Q: The target is a bacterial protein containing a phosphotyrosine protein phosphatase I domain, and the binder is a 75-residue minibinder.

Target sequence: MRTPLPTVLFVCTGNTCRSPMAAALFEAYARRAGREDVRAESAGISAREGLSAAAEAHRALDGVASLASHRARRVDAPLVERADLVVGLTRDHALRLRAIYPSAASRIISFADLPGGANVSDPYLLEQPVYDQTRRHLERLFPVLLAELDHRAARARRKRIRGEGEGKSGA

Starting design: NLGLSFEERQQHLPQGADSIRIETKDRRLRRAAQRVLRAHERLVRRGEMNERRLARAMRRLRRTARRAYEEQEAQ

How does this design sit on the target?

A: Every structure and binding effect described here is computed, not measured. The binder uses its first and third helices. On helix 1, Gln15 hydrogen-bonds to the backbone of target Ser46 and Arg48, while Glu23 forms a salt bridge with target Arg18. On helix 3, Met58 and Leu61 rest against target Leu125, and Tyr69 lies across target Ser121, Leu126 and Val130. This design is our first baseline.

Q: What happens to affinity with tyrosine in place of Leu4 and glycine in place of Ser19?

A: Predicted affinity falls sharply, so the baseline stays. Binder Leu4, in a loop, has no lasting target contact, while Ser19 in helix 1 touches target Thr13. The variant cannot be placed reliably on the target. Glycine may loosen the helix, but the trial does not separate the two mutations.

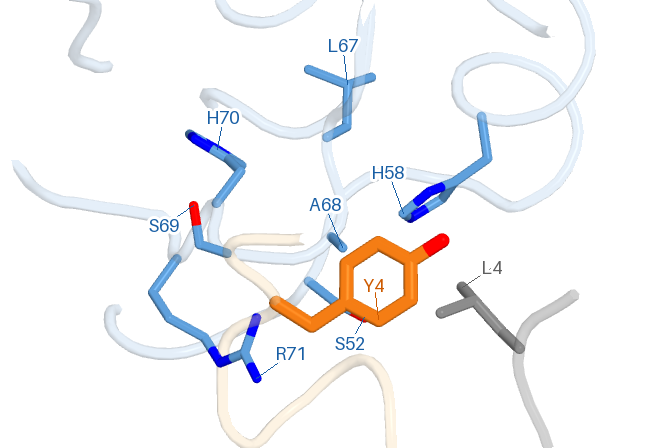
Tyrosine (orange) in place of Leu4 (gray), overlaid on the earlier pose near target residues (blue) including Ser52, His58 and His70. In every panel, a dashed line is a polar contact in that particular model; the description keeps to bonds found in a majority of the models.

Q: Imagine a version with only alanine in place of Asn1. How does it compare?

A: Its computed affinity is comparable, and the mutation is not kept. Neither side chain makes steady contact with the target from this end of the binder.

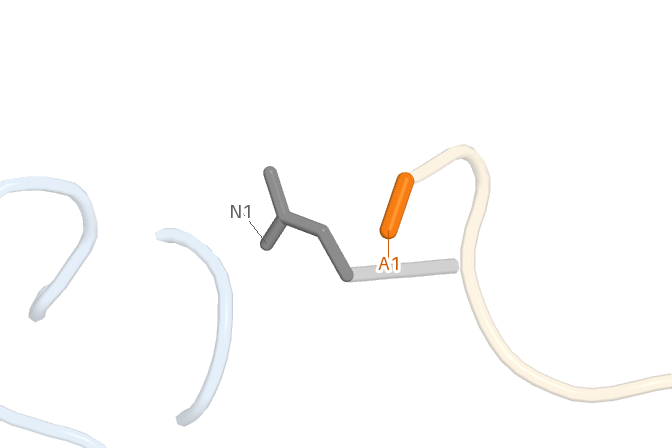
Alanine in place of Asn1, with the old binder overlaid on the new pose and no target residue close enough to draw.

Q: Should I worry about lysine in place of Gln15 with glycine in place of Ala65?

A: Yes, binding is predicted to worsen greatly, and both are dropped. Besides its hydrogen bonds, binder Gln15 nestles against target Gly14, Ala47, Arg48 and Leu51. Ala65 in helix 3 only grazes target Leu126. No dependable pose emerges for the variant. Lysine may be a poor stand-in for a neutral amide beside the positive Arg48, though glycine could also weaken helix 3.

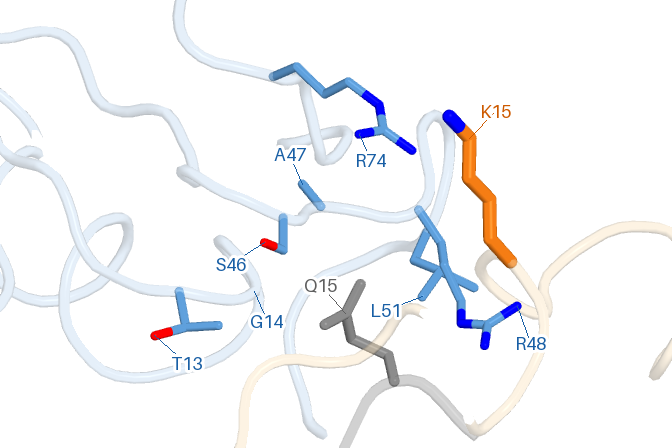
Lysine in place of Gln15, overlaid on the earlier pose beside target Gly14, Ser46, Arg48 and Leu51.

Q: What happens with alanine in place of Pro14 and phenylalanine in place of Ile22?

A: Predicted affinity rises, and this becomes the baseline. Both sit in helix 1. Ile22 only skims target Thr13, Ser46 and Arg96, whereas phenylalanine packs against these and target Ile45. Ala14 keeps proline's contact with target Arg48. Elsewhere, binder Glu8 gains hydrogen bonding to target Ser52, and binder Met58 leaves Leu125. The ring plausibly fills spare room, and alanine generally suits a helix better than proline, so either could contribute.

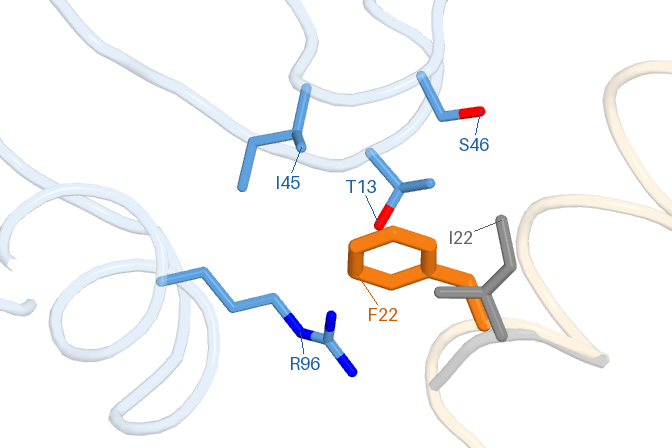
Phenylalanine in place of Ile22, with target Thr13, Ile45, Ser46 and Arg96.

Q: Suppose the baseline has valine in place of Leu13 and aspartate in place of Glu23. How does that compare?

A: Its modelled affinity is lower, so neither is kept. Binder position 13 brushes target Tyr124 either way. Asp23 retains the salt bridge to target Arg18 and the hydrogen bond to Thr13, and stays near the like-charged Asp122, but loses the hydrogen bond to target His93. Shorter reach may matter, as may valine's weaker preference for a helix.

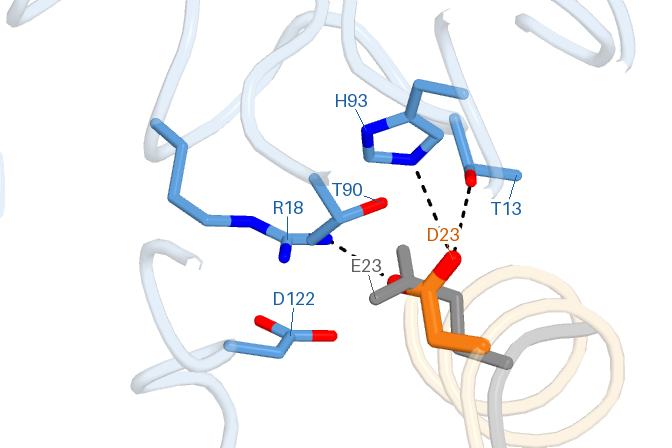
Aspartate in place of Glu23, with target Thr13, Arg18, His93 and Asp122.

Q: Is lysine in place of Gln15 with leucine in place of Ala65 cause for concern?

A: Yes, binding is predicted to be far weaker, and the baseline stands. Binder Gln15 bonds to the target backbone and Ala65 now rests on target Leu125, but the variant has no trustworthy pose. Lysine has fared badly with two different partners, which casts suspicion on it without isolating it.

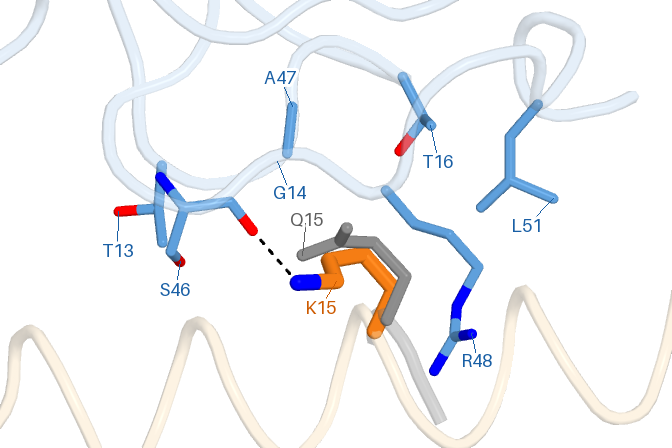
Lysine in place of Gln15, with target Gly14, Thr16, Ser46 and Arg48.

Q: What does affinity do with phenylalanine in place of His12 and alanine in place of Glu23?

A: It falls steeply in the prediction, and the pair is discarded. In the baseline, His12 in helix 1 touches target Thr16 and Leu51 and hydrogen-bonds to Ser52. The variant's placement is uncertain, but neither new side chain can form the old polar bonds. Losing Glu23's pairing with target Arg18 is one plausible cost.

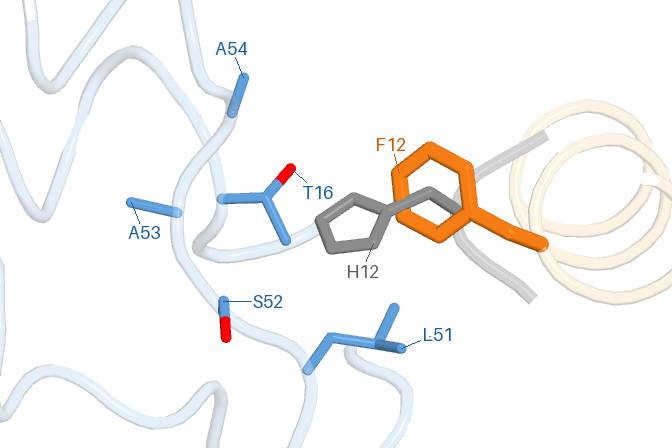
Phenylalanine in place of His12, with target Thr16, Leu51 and Ser52.

Q: Picture histidine in place of Lys25 and lysine in place of Arg62. How does that version compare?

A: It has higher predicted affinity and becomes the baseline. At binder loop position 25, a salt bridge to target Asp92 becomes a hydrogen bond. In helix 3, Arg62 leans on target Leu125, while lysine only grazes Leu125 and Glu127. These contacts do not explain the gain.

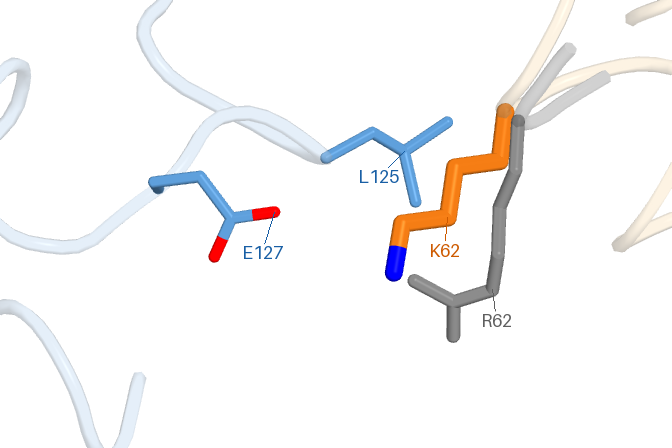
Lysine in place of Arg62, with target Leu125 and Glu127.

Q: Should I worry about isoleucine in place of Leu61?

A: No, it is predicted to enhance binding greatly, and it is carried forward. Both side chains meet target Leu125 from helix 3. The contact changes lie in helix 1: binder His12 gains packing and hydrogen bonds with target Tyr124 while releasing the backbone of Ser52, and binder Gln11 loses a hydrogen bond to target Arg48. Isoleucine branches closer to the backbone, which may adjust how the helices settle on the target.

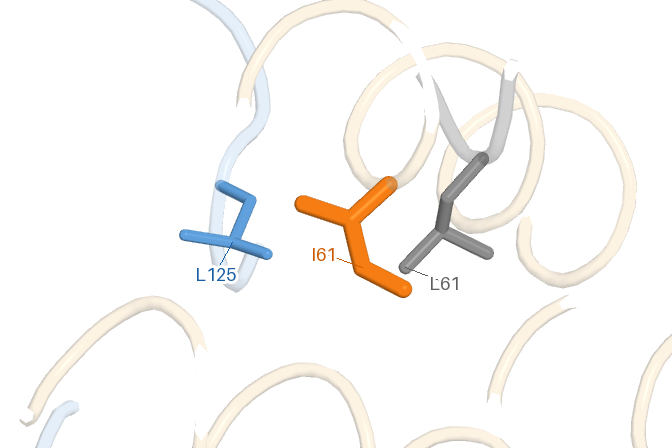
Isoleucine in place of Leu61, with target Leu125.

Q: What happens with phenylalanine in place of Ile61 and lysine in place of Tyr69?

A: Computed affinity drops a long way, so both are rejected. Phe61 still reaches target Leu125. Binder Tyr69 covers target Ser121, Asp122, Leu126 and Val130, whereas lysine keeps only Leu126. Binder His12 and Gln15 also stop packing against target Tyr124. The loss of the broad ring, the extra bulk at position 61, or both could be responsible.

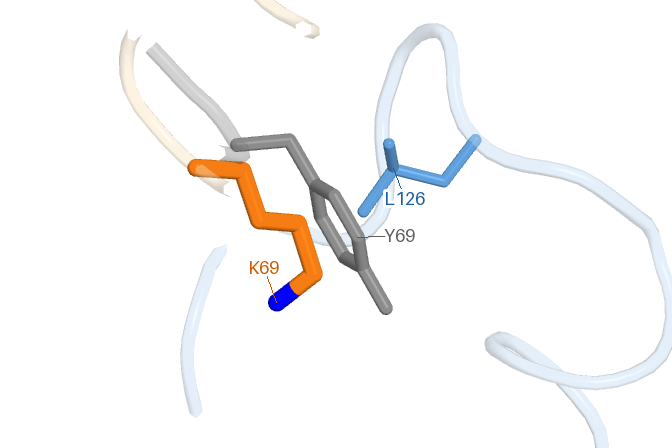
Lysine in place of Tyr69 near target Leu126, with the old binder overlaid on the new pose.

Q: Imagine threonine in place of Leu4 and leucine in place of Gln15. Where does that leave affinity?

A: It is predicted to be much lower, and the baseline stays. Binder position 4 gives up only a faint touch on target Ser52. Leu15 still lies against target Arg48, Leu51 and Tyr124, but loses Gly14 and the hydrogen bonds to the backbone of Ser46 and Arg48. That suggests nonpolar packing cannot replace the amide.

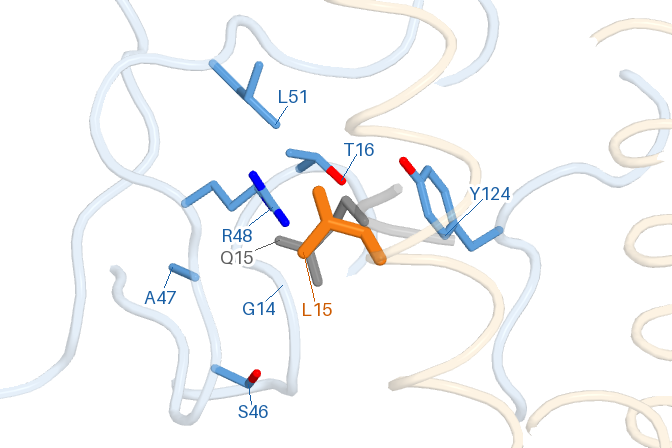
Leucine in place of Gln15, with target Ser46, Arg48, Leu51 and Tyr124.

Q: Is glutamate in place of His12 anything to worry about?

A: No, predicted binding is about the same, and the baseline keeps histidine. Binder His12 packs against target Leu51 and Tyr124 and hydrogen-bonds to the latter, while glutamate merely brushes Tyr124 and Leu125. Those histidine contacts therefore seem dispensable, which cautions against using them to explain the gain from Ile61.

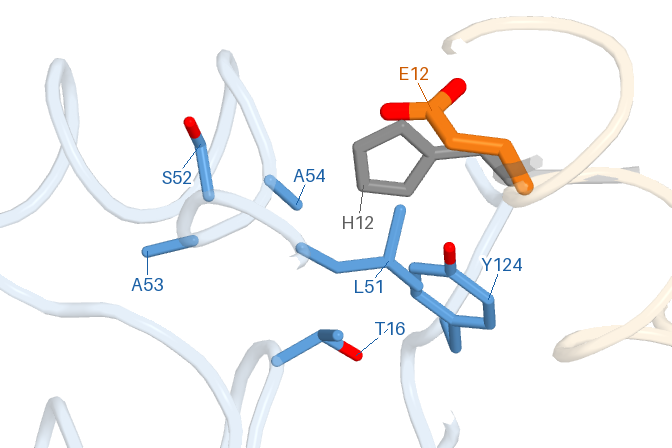
Glutamate in place of His12, with target Leu51, Ser52 and Tyr124.

Q: What happens with histidine in place of Leu4 and valine in place of Ala14?

A: Modelled affinity holds steady, and neither is adopted. Binder His4 settles against target Ala55, where leucine only skimmed Ser52, and Val14 meets target Arg48 as alanine does. The added loop contact brings no evident net benefit.

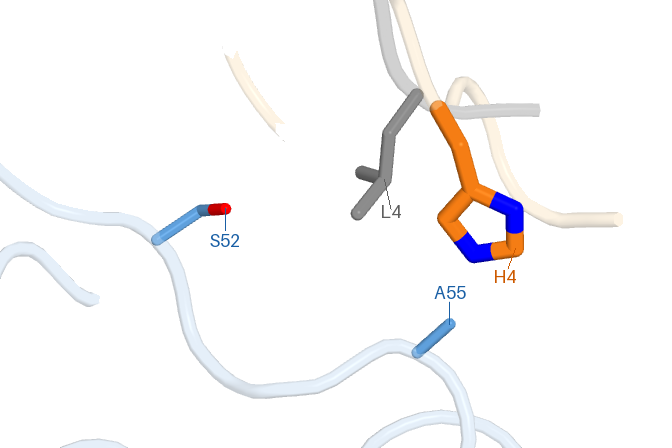
Histidine in place of Leu4, with target Ser52 and Ala55.

Q: Take a version differing only by methionine in place of Gln15. How does it compare?

A: Its predicted affinity is far lower, so glutamine stays. Methionine touches target Gly14, Arg48 and Tyr124, but loses Leu51 and the backbone hydrogen bonds. New salt bridges from binder Lys62 and Arg63 to target Asp122 and Glu127 do not compensate. This trial isolates position 15 and, consistent with the lysine and leucine variants, points to a need for the amide.

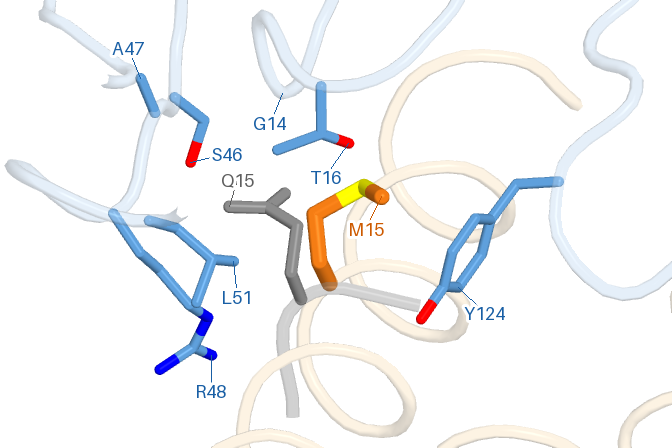
Methionine in place of Gln15, with target Gly14, Ser46, Arg48 and Tyr124.

Q: Should glutamate in place of Leu2 with tyrosine in place of Phe22 concern me?

A: No, the prediction leaves binding roughly unchanged, and the baseline stands. Binder loop position 2 loses its contact with target Ala55. Tyr22 keeps target Thr13, Ile45 and Arg96, though the Ser46 contact and a backbone hydrogen bond to Arg96 disappear. Either aromatic ring appears acceptable here.

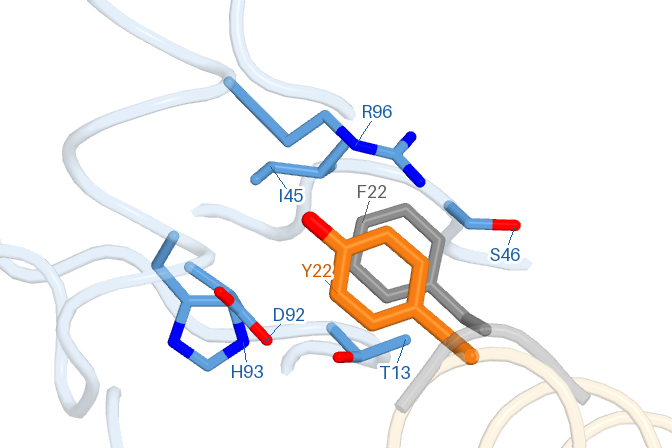
Tyrosine in place of Phe22, with target Thr13, Ile45, Ser46 and Arg96.

Q: What happens with histidine in place of Ala14 and valine in place of Glu41?

A: Predicted affinity falls heavily, and both are dropped. His14 still contacts target Arg48, while position 41 in helix 2 loses a glancing touch on it. Elsewhere, binder Phe22, Ile61 and Tyr69 lose packing against target Ile45, Leu125 and Asp122, respectively. Added bulk or lost negative charge near Arg48 might shift the binder, but the cause is unresolved.

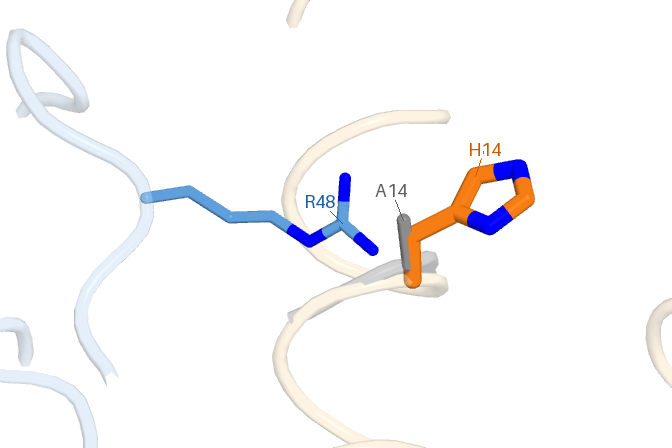
Histidine in place of Ala14, with target Arg48.

Q: Which design comes out best overall?

A: The baseline set by the Ile61 trial, which is predicted to bind far better than the start and has a confidently modelled interface. It carries alanine in place of Pro14, phenylalanine in place of Ile22, histidine in place of Lys25, isoleucine in place of Leu61 and lysine in place of Arg62.

Final design: NLGLSFEERQQHLAQGADSIRFETHDRRLRRAAQRVLRAHERLVRRGEMNERRLARAMRRIKRTARRAYEEQEAQ

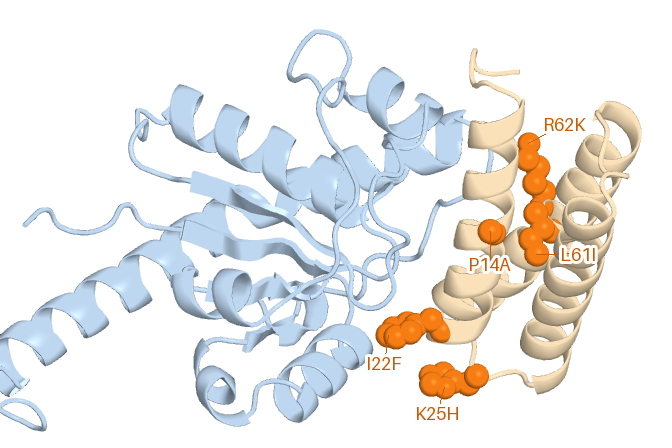
The whole final complex, with the target pale blue, the binder pale orange and the side chains that differ from the start as orange spheres.

Q: So what does this target want from a binder?

A: On helix 1, the predictions most clearly favor glutamine at position 15, bonding to the backbone of target Ser46 and Arg48. Paired mutations also support an aromatic ring at 22 against target Thr13, Ile45 and Arg96, glutamate at 23 reaching target Arg18, and a small nonpolar residue at 14.

On helix 3, they favor isoleucine over leucine at 61, beside target Leu125, and probably tyrosine at 69, across target Leu126 and Val130. Binder His25 and Lys62 are supported only as a pair, while positions 1, 2, 4 and 12 each tolerate at least one replacement.

Above all, the predictions argue against trading Gln15 for a nonpolar or positive side chain. With less certainty, since these mutations never come alone, they also disfavor glycine within the helices, a shorter side chain at 23, histidine at 14 with valine at 41, and phenylalanine at 61 with lysine at 69.